# Designing a nanobody against a Lactobacillales glutaredoxin

Target, glutaredoxin from Lactobacillales: MNEKTLYFSSLCPDTVPFKAAMERLGVTAREVDITASMRNLKEFLRLRDNEAVFTPRKEQGMVGVPCLVYGGDYIFEVSDLEERFAN

Starting nanobody (VHH), numbered sequentially along the chain, as is the target: QVQLVESGGGLVQAGGSLRLSCAASGSTGRLLGQGWYRQAPGKQRELVATINSEGGTFYADSVKGRFTISRDNAKNTVYLQMNSLKPEDTAVYYCRHRYLDGGYYTYYWGQGTQVTVSS

Predicted structure:
């Protein structure tokens, strides 16, 4: 397991606190702003359309970002980020 | 199914200590983490402390240095040692386990135990 990928939108207000939590925890990732290009959006949609973990968000009309992907884990909430990356 | 039962709550004077226990029965999927949350009247439930499957711990700023989470895997029990208690620690404390099961995150909660800190 070698790469963490953060899917986010610079237009989403939840991005700021999520990134701040990542910084406090010393967690770095490849950043994919889904609203910056069609390529970035398509990369994210490949996950969103194929991973069961997104189903509740899709049913509620939610985009599903911010989302940190690491080693088969999908982390959407600051408290789960804090739990997962605690030392 | 997983069932969580908290114990150890009660009434204590400010500056005192309590130790909460969360005994788990059953199991499902892969355990990702265990933690304590609290809810004061009229407020939203908030994170207090977590311990992940690798033993890493996280604490809310309001409890750092005063509270310690620990785990006894042989007893399937998670503890919260609460020292230097303050009236603002008064809340119902809930145990939570988080699992990954069948591609979904699942969360189990205890029924809660009351902690009341008198001034």
């Amino acid at each position: 397991m070698n790469e963490k990928t953060l899917y986010f939108s610079s237009l989403c207000p939840d991005t700021v606190p999520f990134k701040a939590a990542m910084e406090r925890l010393g967690v770095t990732a490849r950043e994919v702003d889904i609203t910056a290009s069609m390529r970035n959006l398509k990369e994210f949609l490949r996950l969103r359309d194929n991973e069961a973990v997104f189903t509740p968000r899709k049913e509620q009309g939610m985009v599903g970002v911010p989302c940190l992907v690491y080693g088969g884990d999908y982390i959407f909430e600051v408290s789960d980020l804090e739990e997962r990356f605690a030392n | 199914q997983v069932q969580l039962v908290e114990s150890g709550g009660g009434l204590v004077q400010a500056g005192g200590s309590l130790r909460l226990s969360c005994a788990a029965s059953g199991s499902t999927g892969r355990l990702l983490g265990q933690g304590w949350y609290r809810q004061a009247p009229g407020k939203q439930r908030e994170l207090v402390a977590t311990i992940n499957s690798e033993g890493g711990t996280f604490y809310a700023d309001s409890v750092k240095g005063r509270f310690t989470i620990s785990r006894d895997n042989a007893k399937n029990t998670v503890y919260l040692q609460m020292n230097s208690l303050k009236p603002e620690d008064t809340a119902v404390y809930y145990c939570r386990h988080r699992y990954l099961d069948g591609g979904y995150y699942t969360y189990y909660w205890g029924q809660g135990t009351q902690v009341t800190v008198s001034s």

All structures and effects on binding described here are computed estimates that have not been tested by experiment.

## Variant 1

The nanobody substitutions Gly56→Thr and Thr57→Pro in CDR2, with Tyr104→Pro in CDR3, give a variant expected to be a much weaker binder than the starting design, which remains the parent sequence. In the parent, Thr57 forms a backbone hydrogen bond with target Asn87, Gly56 grazes the same end of the target chain, and Tyr104 rests against target Ala52. The variant cannot be placed reliably, so its own contacts are unknown. Proline restricts the backbone and has no amide hydrogen, which may disturb either loop.

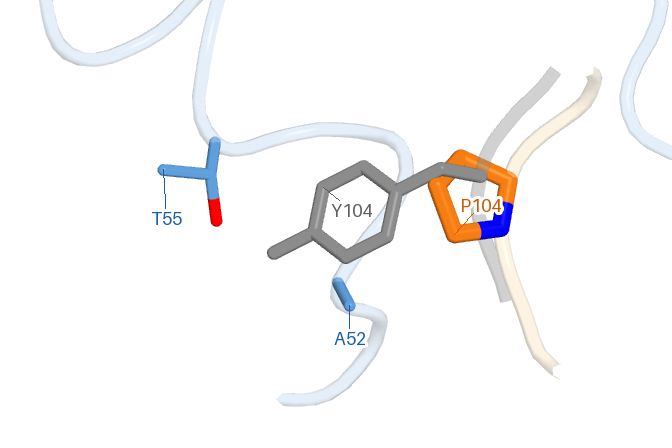
Tyr104→Pro is laid onto the parent's pose near target Ala52 and Thr55, with the old side chain gray, the new one orange and target residues blue. Dashes in these pictures mark polar contacts in a single prediction; the description keeps to bonds found in a majority of the models.

## Variant 2

With Gly33→Thr in CDR1 and Thr50→Ser and Phe58→Tyr in CDR2, the modelled interaction gets much weaker, and no dependable pose emerges. In the parent, Thr50 packs against Glu83 on a target helix, Gly33 brushes that glutamate, and Phe58 lies against target Leu25 and Glu82. Removing a methyl group at position 50 could loosen the packing, while the other substitutions could crowd it.

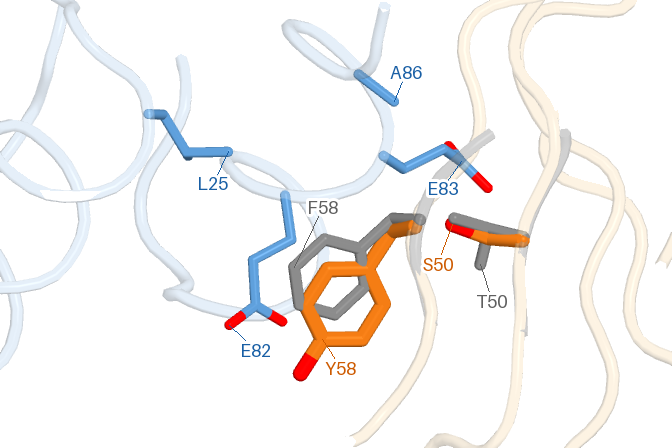
Phe58→Tyr and Thr50→Ser are overlaid on the parent's pose beside target Leu25, Glu82, Glu83 and Ala86.

## Variant 3

Combining Leu31→Ile, Asn52→Ile and Thr106→Val puts the design far behind in the prediction, with its placement unresolved. Of the original residues, only Asn52 in CDR2 holds a steady contact, packing against target Glu83 and hydrogen-bonding to its backbone. An isoleucine side chain cannot make that bond. This is a plausible cause, although the other substitutions could alter loop shape.

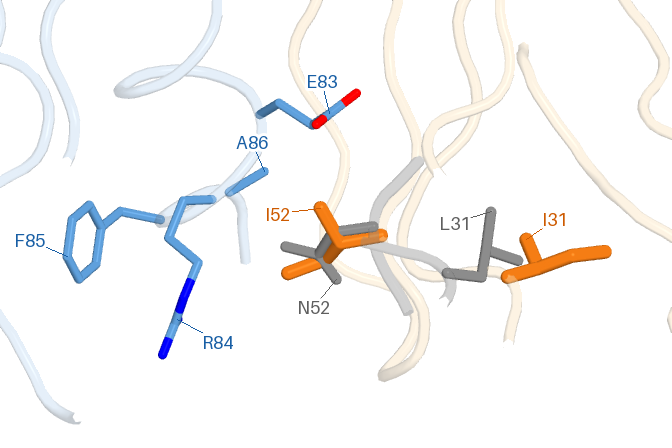
Asn52→Ile and Leu31→Ile appear on the parent's pose with target Glu83 through Ala86.

## Variant 4

The variant carrying Gly33→Tyr, Thr57→Val and Tyr104→Met is expected to bind far more weakly, and its orientation is uncertain. It puts a large ring where glycine just reaches target Glu83, and a flexible chain where tyrosine lies on target Ala52. Either might spoil the fit. Valine resembles threonine in shape and could in principle keep the backbone bond to target Asn87.

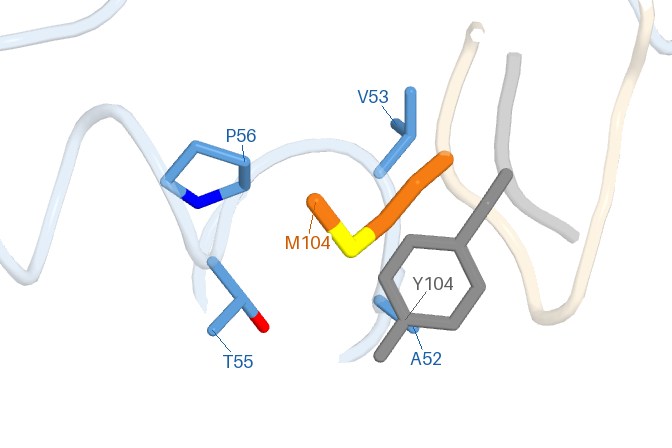
Tyr104→Met is shown with target Ala52, Val53, Thr55 and Pro56.

## Variant 5

Gly33→Ser, Asn52→Ser and Leu100→Arg together make the modelled interaction much weaker, leaving no trustworthy pose. Serine is polar but shorter than Asn52, so it may not reach the backbone of target Glu83. Even a small side chain could also be awkward at Gly33. Leu100 in CDR3 has no lasting target contact, so the parent's contacts say little about arginine there.

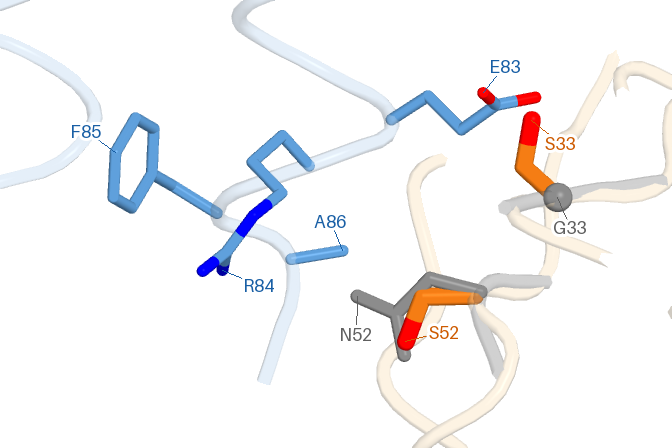
Asn52→Ser and Gly33→Ser are superimposed on the parent's pose near target Glu83 through Ala86.

## Variant 6

The neighboring CDR1 substitutions Gly33→Ile and Gln34→Arg come out far behind in the prediction, without a settled binding mode. Both original residues only skim target Glu83. Arginine would seem to complement this acidic surface, whereas isoleucine adds branched bulk where there was no side chain. Every variant so far that replaces Gly33 fares poorly, hinting at a need for little bulk or for glycine's backbone freedom.

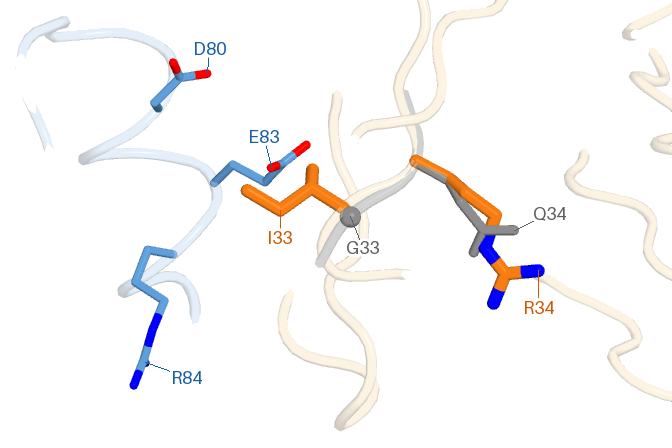
Gly33→Ile and Gln34→Arg are drawn on the parent's pose with target Asp80, Glu83 and Arg84.

## Variant 7

Phe58→Leu with Tyr105→Lys is expected to give a much weaker binder, and the model finds no convincing placement. In the parent, Tyr105 in CDR3 packs against target Val53 and Tyr74 and hydrogen-bonds to the backbone of Tyr74, which lies in a strand. Lysine would be a poor match for that largely nonpolar patch. Leucine also removes the flat ring lying against target Leu25 and Glu82.

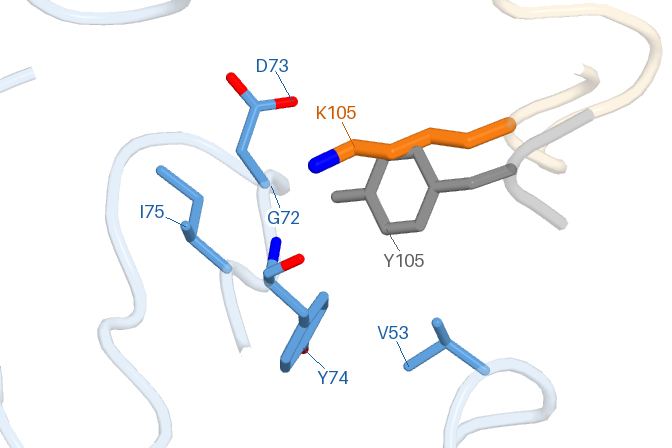
Tyr105→Lys is laid onto the parent's pose beside target Val53 and Gly72 through Ile75.

## Variant 8

After Thr50→His, Gly56→Gln and Tyr107→Arg, the modelled interaction is far weaker and its geometry unclear. Histidine may be too large for the place Thr50 occupies against target Glu83, and glutamine adds bulk near target Ala86 and Asn87. Tyr107 in CDR3 hydrogen-bonds to target Asp80. Arginine could pair with an aspartate, but an attractive charge helps only if the side chain can be positioned to use it.

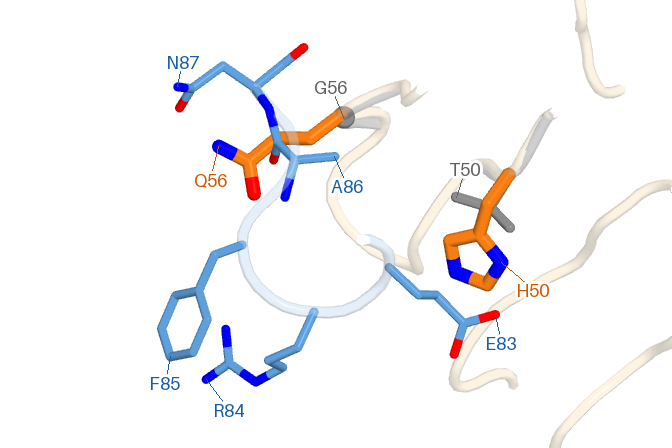
Thr50→His and Gly56→Gln are overlaid on the parent's pose along target Glu83 through Asn87.

## Variant 9

The CDR3 substitutions Arg98→Ile, Tyr105→Phe and Tyr107→Phe leave the variant far behind in the prediction, with no reliable pose. Each removes a polar group. The parent's Arg98 forms salt bridges with target Asp80 and Glu83, while Tyr105 and Tyr107 hydrogen-bond to the target's Tyr74 backbone and Asp80, respectively. Nonpolar replacements probably leave these groups short of partners, though the individual costs cannot be separated.

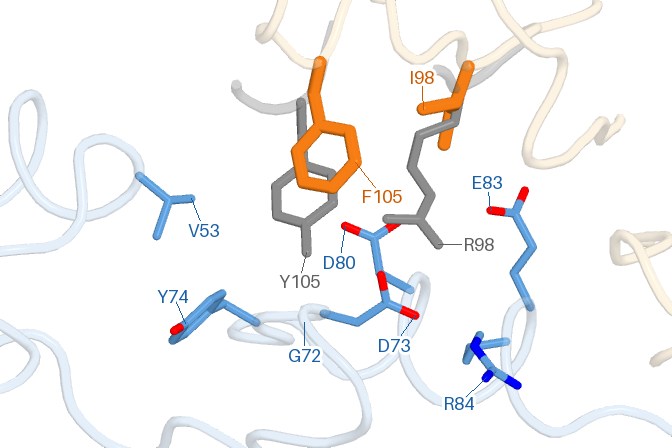
Tyr105→Phe and Arg98→Ile appear on the parent's pose with target Val53, Tyr74, Asp80 and Glu83.

## Variant 10

Pairing Gly103→Ser with Tyr107→Phe yields what is expected to be a much weaker binder, again of uncertain placement. Phenylalanine keeps the ring but lacks the hydroxyl that bonds to target Asp80. Gly103 lightly contacts target Ala52 and Val53, and serine might change the bend of CDR3 there. Both substitutions are small, yet either could matter.

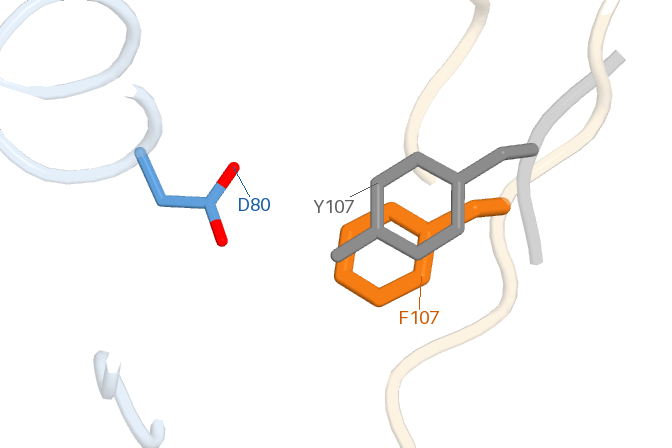
Tyr107→Phe is shown next to target Asp80.

## Variant 11

When Arg96→Lys is combined with Leu100→Met, the modelled interaction becomes much weaker and no pose is well supported. Arg96 in CDR3 forms salt bridges with target Asp80 and Glu83. Lysine preserves the charge but lacks the broad guanidinium group that can span neighboring carboxylates. Since Leu100 has no steady target contact, losing arginine's geometry is the likelier explanation, though it is not tested alone.

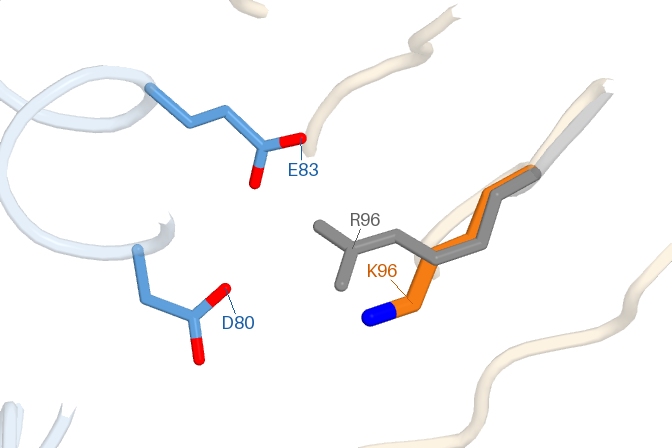
Arg96→Lys is superimposed on the parent's pose with target Asp80 and Glu83.

## Variant 12

Ser53→Arg, Gly56→Val and Leu100→Arg come out far behind in the prediction, and the complex is poorly defined. The parent's contacts do not explain this: Ser53 and Leu100 have no steady partners, and Gly56 only grazes target Ala86 and Asn87. One possibility is that CDR2 needs glycine's flexibility at position 56, since the variants with threonine and glutamine there also fare badly.

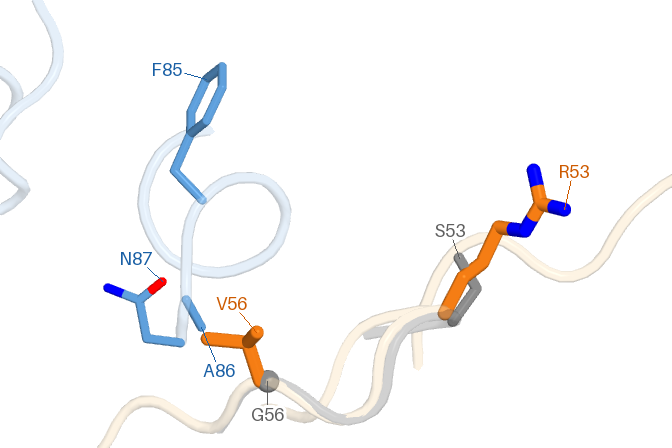
Gly56→Val and Ser53→Arg are drawn on the parent's pose near target Phe85, Ala86 and Asn87.

## Variant 13

With Thr50→Ala, Phe58→Tyr and Arg98→Glu, the nanobody is expected to be a far weaker binder and cannot be placed with confidence. Reversing the charge at position 98 would turn salt bridges with target Asp80 and Glu83 into repulsion. Alanine also offers less packing against Glu83, and tyrosine adds a hydroxyl near target Leu25 and Glu82. The starting design is still the parent sequence.

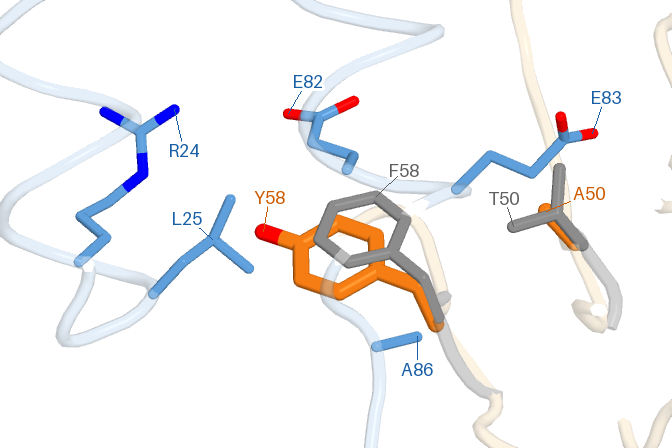
Phe58→Tyr and Thr50→Ala are laid onto the parent's pose beside target Leu25, Glu82, Glu83 and Ala86.

## Variant 14

With Gln34→Arg and Thr57→Val, the modelled interaction gets much stronger, and this variant becomes the parent sequence. Val57 keeps the backbone hydrogen bond to target Asn87, which needs no side-chain hydroxyl. Arg34, like the glutamine before it, only skims target Glu83, while Thr50 gains a hydrogen bond to that glutamate.

These modest contact changes do not fully explain so large a gain. Arginine may complement the acidic helix from a distance, and valine may steady an extended backbone, but neither can be credited alone. Both occur in earlier losing variants, 6 and 4, which also replace Gly33. A poor result for a combination therefore does not rule out each of its parts.

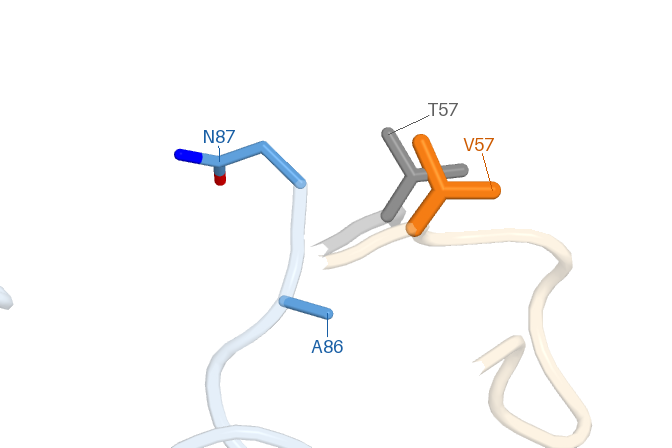
Thr57→Val is shown with target Ala86 and Asn87.

## Variant 15

Arg34→Ser and Arg98→Tyr put the variant far behind the new parent sequence in the prediction, with no clear pose. Both remove positive charge near the target's acidic helix. Arg34 makes only a glancing contact, but tyrosine cannot replace the salt bridges from Arg98 to target Asp80 and Glu83. Together with the isoleucine and glutamate variants, this suggests that position 98 needs its charge.

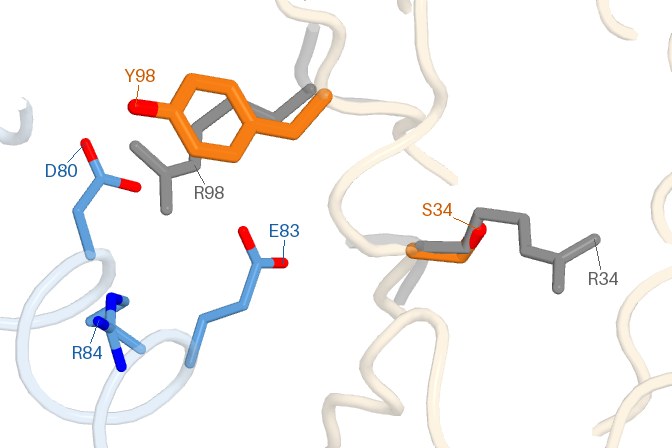
Arg98→Tyr and Arg34→Ser are overlaid on the parent's pose with target Asp80, Glu83 and Arg84.

## Variant 16

Introducing Gly33→Tyr, Gly56→Tyr and Val57→Trp is expected to make a much weaker binder, whose placement remains doubtful. Large aromatic groups replace two glycines that lie close to the target, as well as the valine whose backbone bonds to target Asn87. Crowding or distortion of the loops could account for the loss.

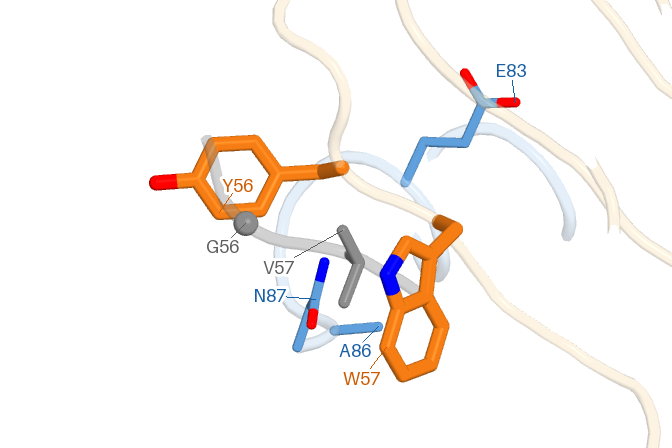
Val57→Trp and Gly56→Tyr are shown near target Glu83, Ala86 and Asn87.

## Variant 17

Leu32→Arg, Gly33→Leu and Phe58→Leu make the modelled interaction far weaker, and no credible pose results. Leu32 and Gly33 in CDR1 sit at the edge of contact with target Glu83. Any benefit from a nearby arginine may be outweighed by filling position 33, or by losing the ring against target Leu25 and Glu82. Variant 14 stays the parent.

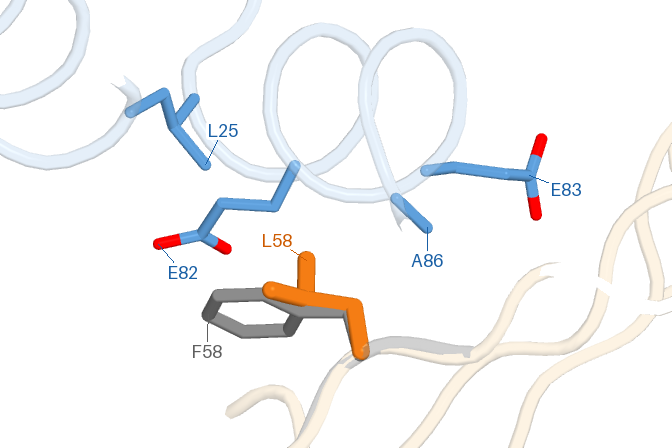
Phe58→Leu appears on the parent's pose beside target Leu25, Glu82, Glu83 and Ala86.

## Variant 18

The combination Thr50→Val, Phe58→His and Gly102→Ser comes out ahead in the prediction and is carried forward. Val50 gives up threonine's hydrogen bond to target Glu83 but still packs against it. Since variants with serine, alanine or histidine here all lose, a compact branched shape may matter more than the hydroxyl. His58 keeps a flat ring on target Glu82 and contacts Ala86 in place of Leu25. Ser102, like the glycine it replaces, has no steady partner.

Elsewhere, Asn52 gains a hydrogen bond to the backbone of target Ala86, and Arg98 gains packing against target Glu83. In the nanobody framework, Tyr37 loses a hydrogen bond to target Ser79, and Leu47 loses its packing on target Glu82. The improvement may reflect a small resettling of the interface and cannot be assigned to one substitution.

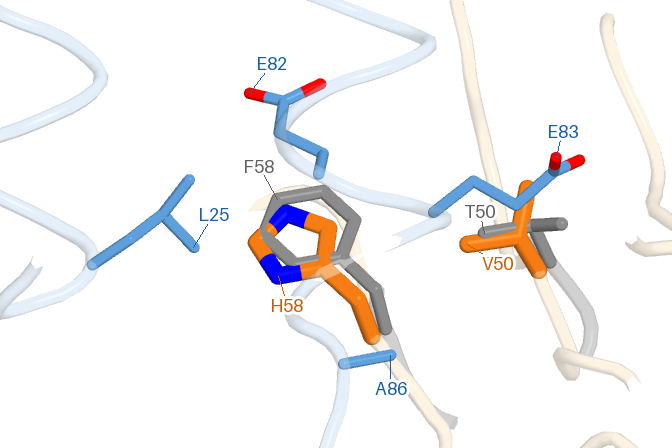
Phe58→His and Thr50→Val are shown with target Leu25, Glu82, Glu83 and Ala86.

## What this target wants from a binder

Variant 18 is the best design overall, carrying Gln34→Arg, Thr50→Val, Thr57→Val, Phe58→His and Gly102→Ser. It is expected to be a much stronger binder than the starting design, although its modelled interface is only moderately certain.

Final sequence: QVQLVESGGGLVQAGGSLRLSCAASGSTGRLLGRGWYRQAPGKQRELVAVINSEGGVHYADSVKGRFTISRDNAKNTVYLQMNSLKPEDTAVYYCRHRYLDSGYYTYYWGQGTQVTVSS

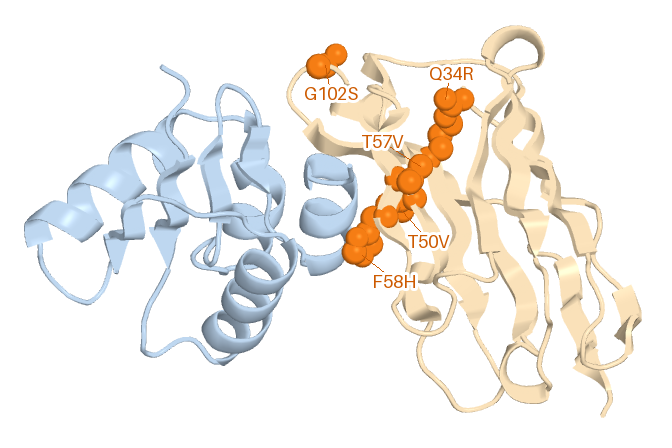
The final complex shows the target in pale blue and the nanobody in pale orange, with side chains that differ from the start as orange spheres.

The predictions favor a binder built around target Asp80 and Glu83. Arg96 and Arg98 form salt bridges with this pair, Tyr107 hydrogen-bonds to Asp80, and a small branched residue at position 50 packs against Glu83. Framework Tyr37 and Leu47 rest on nearby target Ser79.

Toward the target's C-terminus, the favored designs bond to the backbone: Asn52 to target Glu83 and Ala86, and the main chain of Val57 to target Asn87. A compact ring, histidine in the best design, suits position 58. On the other flank, aromatic side chains appear useful, with Tyr104 against target Ala52, Thr55 and Pro56, and Tyr105 against target Val53 and Tyr74. Gly103 adds a backbone hydrogen bond with Val53.

Because every variant changes several residues, the cautions are inferences. The predictions favor keeping glycine at positions 33, 56 and 103, and they discourage proline in the contacting loops, replacement of Asn52 or the CDR3 arginines and contacting tyrosines, and added positive charge at the expense of fit.